Editing a minibinder against a DUF1854 protein

An exposed loop phenylalanine was the most distinctive residue of the site on this target, a DUF1854 domain-containing protein from Paenibacillaceae. The 64-residue starting binder gathered side chains from its third and fourth helices around that ring. All structures and outcomes here were computed, and no affinity was measured.

Target sequence: MELIYLTQDNAQFWETEGHLLAVRVQEEEYPVVYLHCSFPHTSKEEYISVRTSENAEVGLIRCLSAFPEETAELLRKHMRLRYFAPSIERILEIKEEFGYSFWSVETSAGLCRFTVGRGTNVRMVSSKKVLITDVDGNRFQIEDISNLSAKEYRMLEMFL

Starting binder: MMTYEEYTEDEGFKEFYEELKDKYRERFGEDPDDKAVEMAYNLYLDGFSIEQVLEEWERYLEAQ

In silico complex, binder last:
Amino acid sequence: MELIYLTQDNAQFWETEGHLLAVRVQEEEYPVVYLHCSFPHTSKEEYISVRTSENAEVGLIRCLSAFPEETAELLRKHMRLRYFAPSIERILEIKEEFGYSFWSVETSAGLCRFTVGRGTNVRMVSSKKVLITDVDGNRFQIEDISNLSAKEYRMLEMFL
Amino acid sequence: MMTYEEYTEDEGFKEFYEELKDKYRERFGEDPDDKAVEMAYNLYLDGFSIEQVLEEWERYLEAQ
């Protein structure tokens, strides 16, 4: 399977009106892609897989330095939305409808509302930490579920 | 974002990692180092199978 390294010479990234990331690789346009960091802690700007919503790899970014600064900043923004999303401090409301759940939460960055779809999108990643992935691929975390009120925990419990 | 301690606290990943470690050793002749574990955990969170993780790591090594 052929690996395609993405650089400013073969790939143009832009943000859509819906604030999603798009890319054109040579002559092929991908209207929504996601940035998968291989090493989000140790080498966060290296070896980033660019994938479709079906997890098909469009190409690989060896390092953000392969792009001009304007593009690099756009890519950093979308990596932050996926890997460094703010921590949930309070759960205000979760409503379910048609297999989706609609969350209103308070975070360190303020009030956030997002939608969680079907599947394993709410998971315990330790004895106290919960990871939530919304339908757009943005991630949120609850650092310590023991800090939630009984009411908040009851809302969360049904997804665990 | 995730430390090595967080990897070891994820019970689902513990089970995944024990099988991954055996197949990793079979394929590469050594146990995974910290960087391999970091990639494996992030791929695991994205729903990758053990074979997909091994293939991605092998591809990474070849790119170095």

Beyond the phenylalanine, F39, the target's loop continued through P40, H41, T42 and S43, and neighbouring strands presented Y47, R51, R123 and R139. Each round made one edit to the template, meaning the best design so far, which was initially the starting binder.

Round 1 evaluated M2R, and the result was predicted to be a looser binder than the template. In the binder's N-terminal loop, M2 had touched target V125 and made a backbone hydrogen bond to target H41. Arginine stayed against H41 but lost both of those interactions, and binder M1 left H41, although binder N42 gained a hydrogen bond to target R139. A charged side chain was probably a poor partner for the valine.

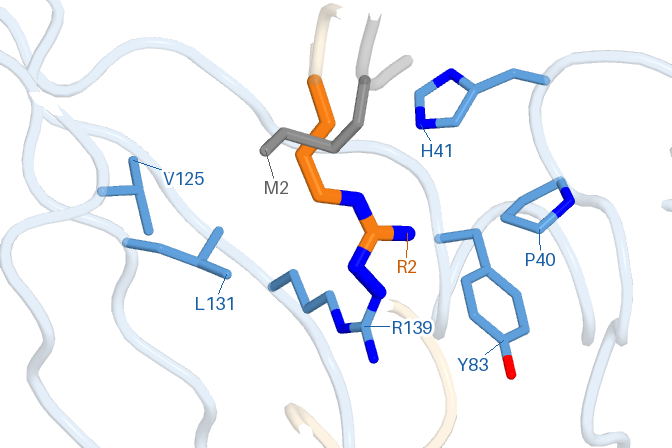
M2R near target H41 and V125, with the old side chain gray, the new one orange and target residues blue. Dashes in these pictures mark polar contacts in a single prediction; the text goes by what most predictions agree on, which may be fewer bonds.

With M2K in place in round 2, predicted binding was weaker than for the template. The variant had no reliable placement on the target, so its contacts could not be read. Like arginine, lysine put a positive charge where methionine had offered target V125 a nonpolar surface.

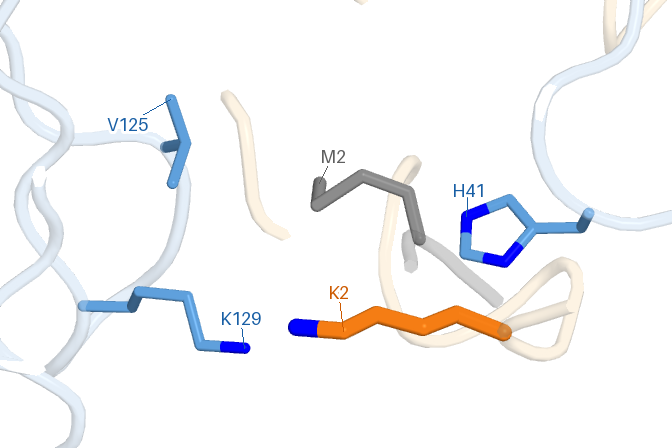
M2K overlaid on the template's pose, with target H41, V125 and K129.

Round 3 compared E38H with the template, and the template was the better predicted binder by far. Binder E38, in helix 3, had lain along target F39 to T42, hydrogen bonding to the backbone of H41 and T42 and to the T42 side chain. The histidine variant could not be docked with confidence. A carboxylate can accept hydrogen bonds from several directions, which a rigid ring presumably could not match.

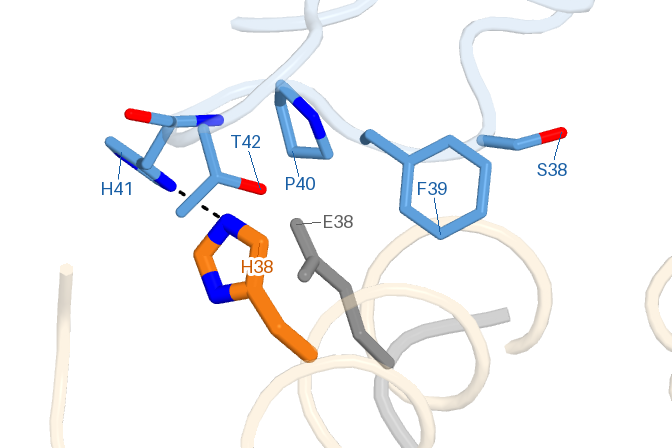
E38H beside the target loop from S38 to T42.

Round 4 scored K35V, and the computed verdict was strongly detrimental. One helical turn from binder E38, K35 had rested against target F39 and hydrogen bonded to target S43. No dependable pose emerged for the variant, but valine has neither lysine's reach nor its hydrogen-bonding tip.

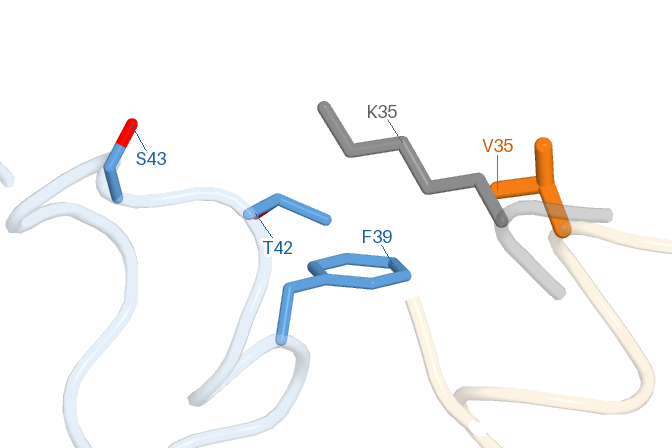
K35V with target F39, T42 and S43.

With E38K in round 5, the modelled complex seemed much more loosely bound, and its arrangement was uncertain. Lysine's amine donates hydrogen bonds, so it was unlikely to replace glutamate as an acceptor for the backbone of target H41 and T42.

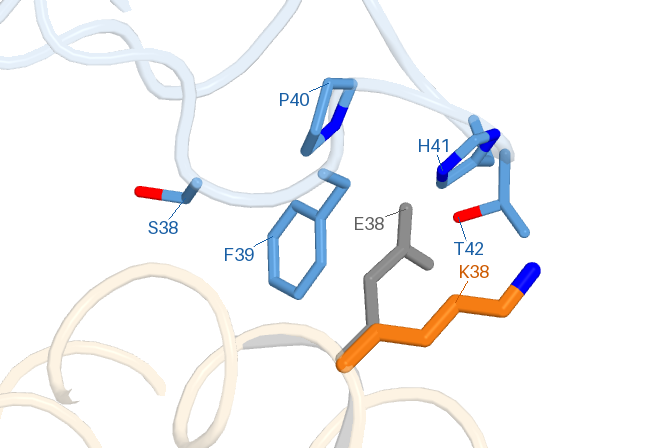
E38K overlaid on the template's pose, with target S38 to T42.

The edit in round 6 was L45K, which gave a looser predicted binder than the template. Binder L45, in helix 3, had nestled against target R123 and L131. The variant's position was unresolved, but a positive charge would plausibly be unwelcome between a leucine and an arginine.

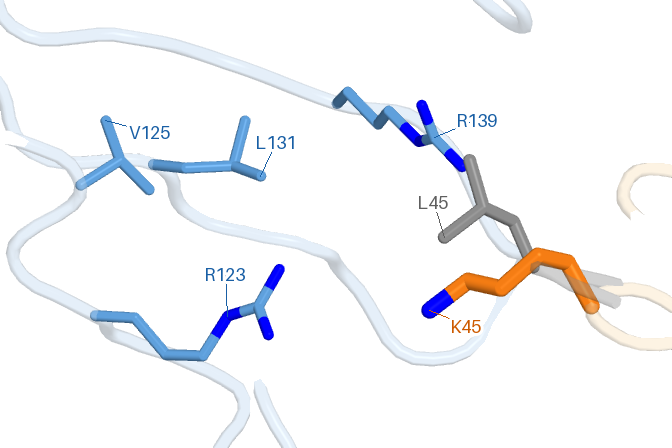
L45K among target R123, V125, L131 and R139.

With K35Y in round 7, binding was predicted to be much weaker than for the template. The model settled on no trustworthy pose. Tyrosine could in principle stack with target F39, but its stiff ring may have been unable to follow lysine's path past F39 to S43.

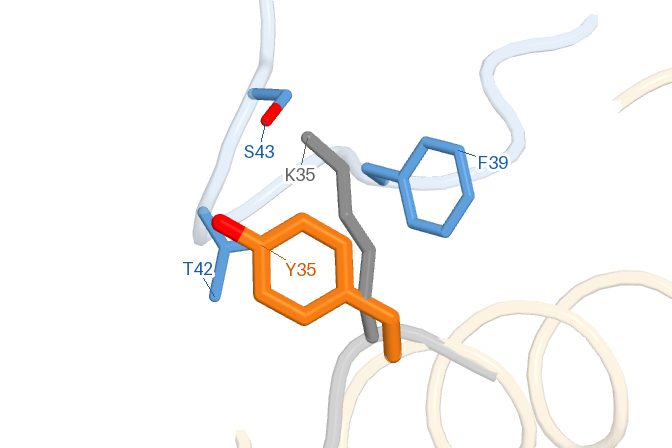
K35Y with target F39, T42 and S43.

Between the template and round 8's E38Q variant, the predictions heavily favored the template. The binding geometry was again uncertain. Glutamine kept glutamate's length and nearly its shape, which suggested that the hydrogen bonds to target H41 and T42 depended on the charged carboxylate itself.

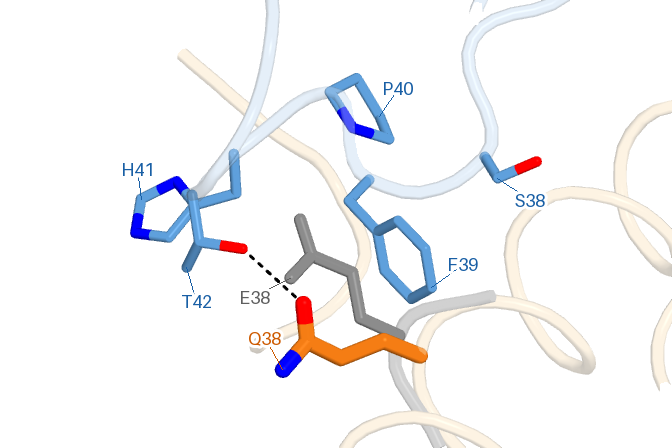
E38Q beside target S38, F39, P40, H41 and T42.

Round 9 tested V37L, which was computed to be beneficial, and the variant became the template. Neither valine nor leucine at this helix 3 position made a consistent target contact, and binder M1 and M2 lost their hold on target H41 and V125. The contacts did not explain the gain. Leucine generally suits helices better than valine and may have steadied the one carrying binder K35 and E38.

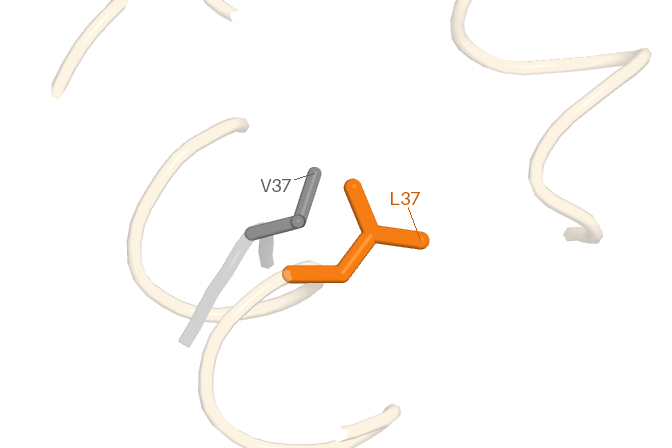
V37L, with no target residue close enough to be drawn.

With E56M in round 10, the predicted complex seemed more tightly bound, and the edit was carried forward. Binder E56, in helix 4, had formed a salt bridge with target R51, whereas methionine leaned on target L60. Binder K35 gained a hydrogen bond to target T42, binder D46 gained one to target Y83, and binder F48 met target H36. Binder E38 stopped resting on target P40 and H41, and binder M39 left target Y47. Nonpolar contact was apparently worth more than the salt bridge, perhaps partly because the glutamate had sat near target E57, a like charge, in the starting design.

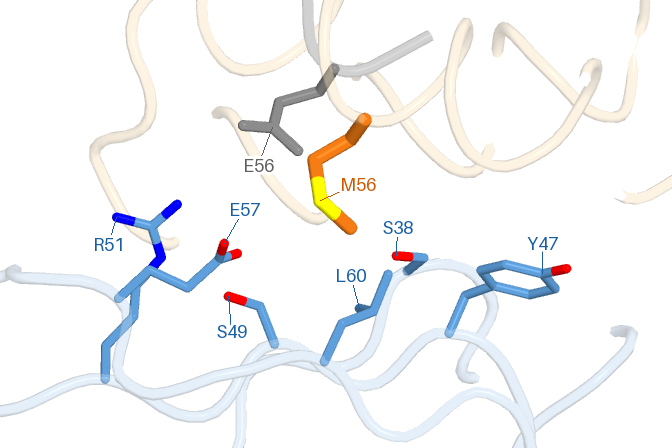
E56M with target Y47, R51, E57 and L60.

Round 11 examined D10N, and the variant was expected to bind more loosely than the template. At this binder loop position, asparagine touched target V125 just as aspartate had, while binder L45 lost contact with target L131. The edited residue's own contacts did not account for the decline, though the lost charge may have mattered near target R123.

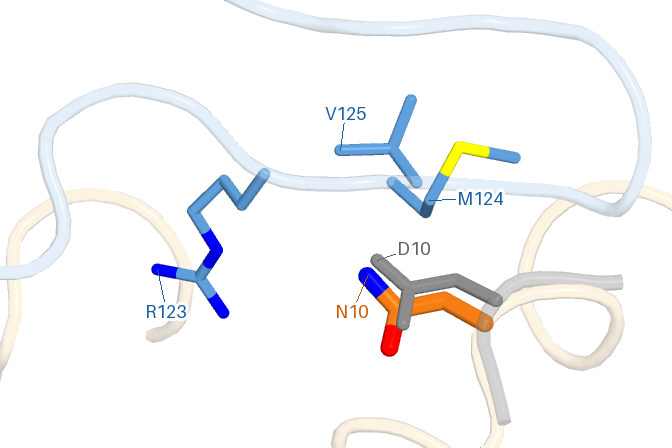
D10N beside target R123, M124 and V125.

With K35E in round 12, modelled binding was far weaker than for the template. Glutamate formed a salt bridge with target K44, to which binder Y60 also gained a hydrogen bond. However, lysine's contact with target F39 and its hydrogen bonds to T42 and S43 disappeared, as did the bond from binder E38 to the target's T42 backbone. The new charge pair evidently could not make up for a loosened grip on the loop.

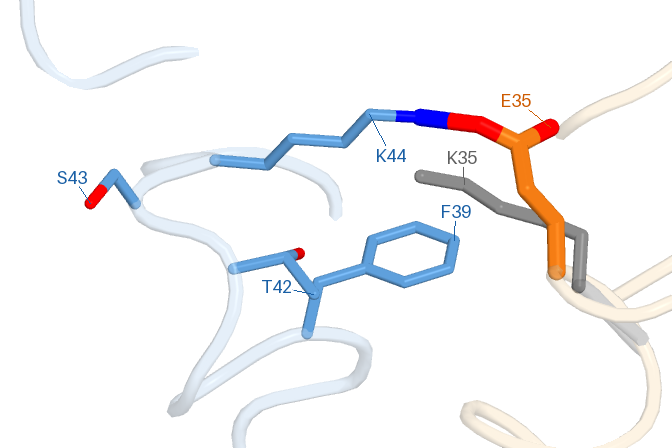
K35E with target F39, T42, S43 and K44.

Of the template and the Y60Q variant in round 13, the better predicted binder was the template. Binder Y60, in helix 4, had sat against target F39 and Y47. Glutamine reached both, and new contacts joined binder R59 to target L60 and binder A63 to target Y47. A slim, polar amide probably covered the two aromatic rings less well than tyrosine had.

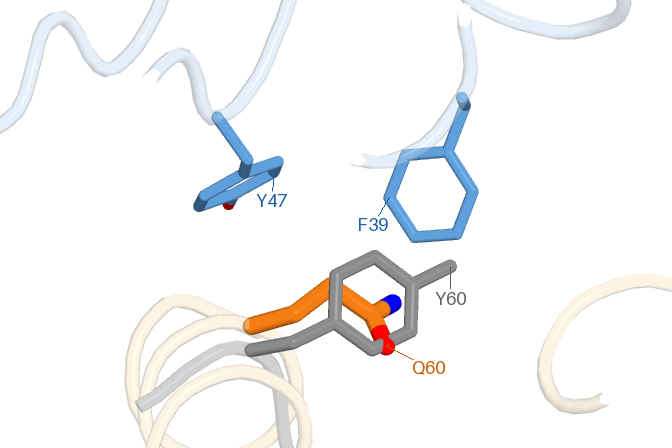
Y60Q with target F39 and Y47.

Round 14 scored K35I, with a predicted verdict of strongly detrimental. Isoleucine kept the contact with target F39 but could not hydrogen bond to T42 or S43. Binder E38 also lost its bonds to the target's H41 and T42 backbone, and binder W57 left F39, although binder M56 and A63 picked up target S49 and Y47 respectively. Touching F39 thus seemed insufficient, and lysine may also have helped hold E38 in place.

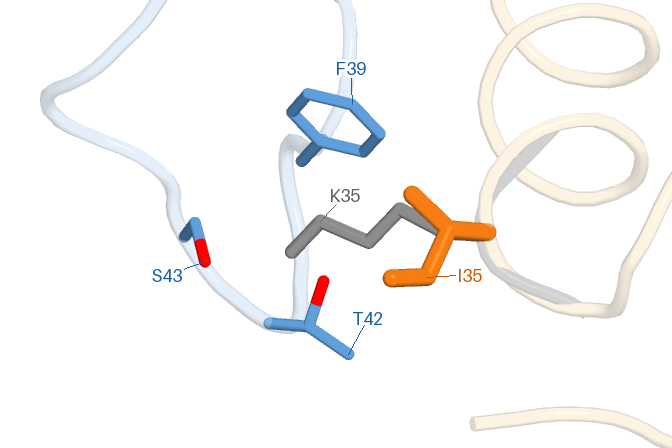
K35I with target F39, T42 and S43.

With L43Q in round 15, the computed complex seemed more loosely bound. Both side chains at this helix 3 position only grazed target C37 and S38. Binder E38, F48 and A63 gained contacts with target P40, N55 and Y47 respectively, while binder M56 left target L60 and binder R59 left target L3. The local contacts offered no explanation, but leucine may have supported the binder's own fold.

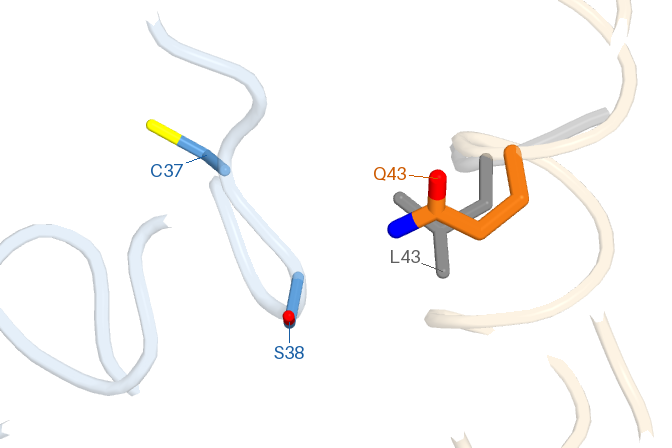
L43Q near target C37 and S38.

Round 16 evaluated Y44W, yielding a looser predicted binder than the template. Binder Y44, in helix 3, had hydrogen bonded to target R123, whereas tryptophan simply lay against it. The larger ring apparently did not compensate for the missing hydroxyl.

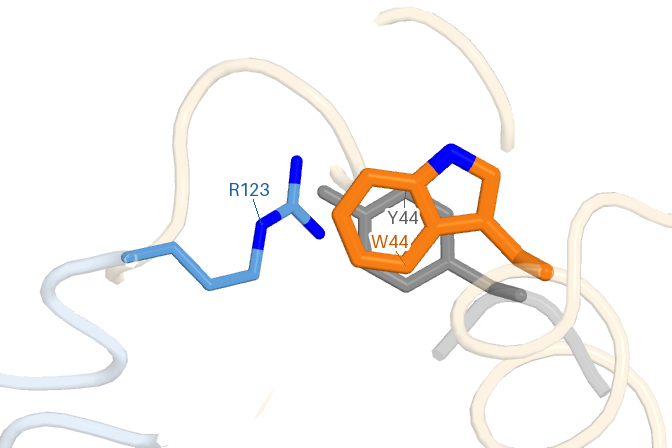
Y44W beside target R123.

With N42I in round 17, predicted binding was weaker than for the template. Asparagine and isoleucine both touched target P40 from helix 3. Binder L45 gained a backbone hydrogen bond to target R139, but binder F48 lost target H36 and binder M56 lost target L60. The branched side chain may have shifted the binder enough to disturb those contacts.

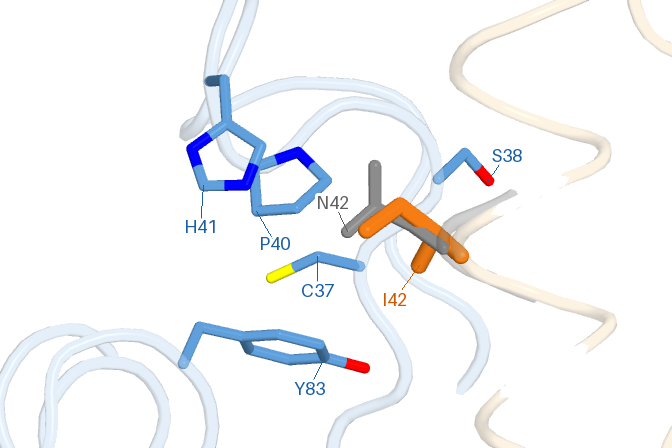
N42I with target C37, S38, P40, H41 and Y83.

Round 18 compared A63F with the template, and the better predicted binder was the variant, so the edit was kept. Near the end of helix 4, binder A63 had only brushed target Y47. Phenylalanine extended to target Y5 and R62, and binder R59 gained contact with target L60. The ring likely helped by covering surface that alanine could not reach, since both tyrosine and arginine pair well with aromatic groups.

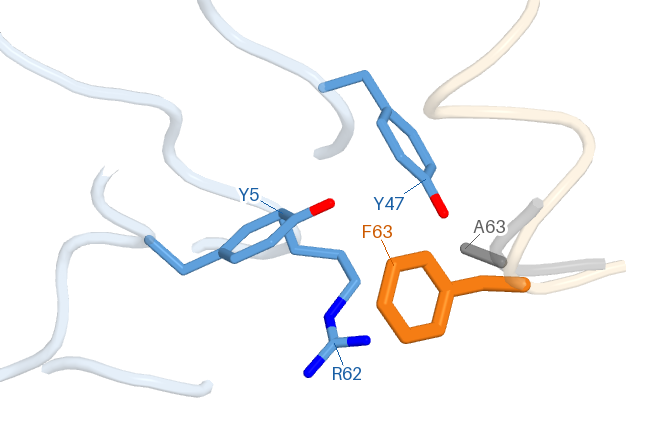
A63F with target Y5, Y47 and R62.

The best design overall combined V37L, E56M and A63F. It was predicted to bind far better than the starting binder, and its interface was modelled with confidence.

Final binder: MMTYEEYTEDEGFKEFYEELKDKYRERFGEDPDDKALEMAYNLYLDGFSIEQVLEMWERYLEFQ

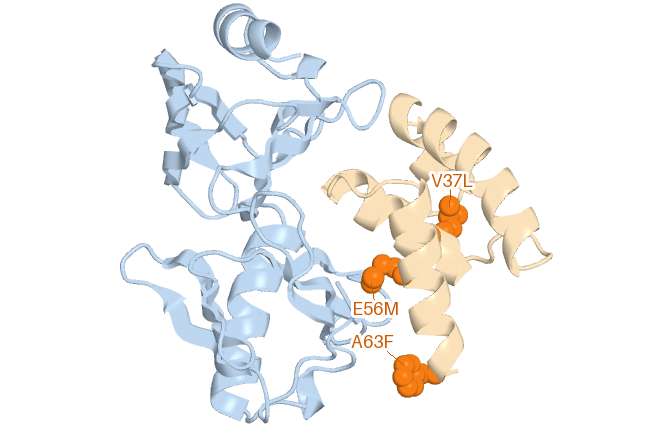
The final complex, with the target pale blue, the binder pale orange and the side chains that differ from the start as orange spheres.

The predictions favored, above all, a binder that held the target's F39 to S43 loop through lysine at 35 and glutamate at 38. Every replacement tried at either position brought a large computed loss, even glutamine for glutamate. Around target F39 they favored an aromatic side chain at binder 60, accompanied by binder M39 and W57, which were never edited. Binder D46, also untested, formed salt bridges with target R82 and R139.

Along helix 4, the models preferred nonpolar coverage, with methionine at 56 against target L60 and phenylalanine at 63 against target Y5 and R62. Elsewhere in the binder they favored leucine at 37, 43 and 45, aspartate at 10, asparagine at 42 and tyrosine at 44. They argued against positive charge at 2 or 45, against glutamine in place of leucine at 43 or tyrosine at 60, and against trading the hydrogen bonds to the target's loop for extra bulk or a new salt bridge.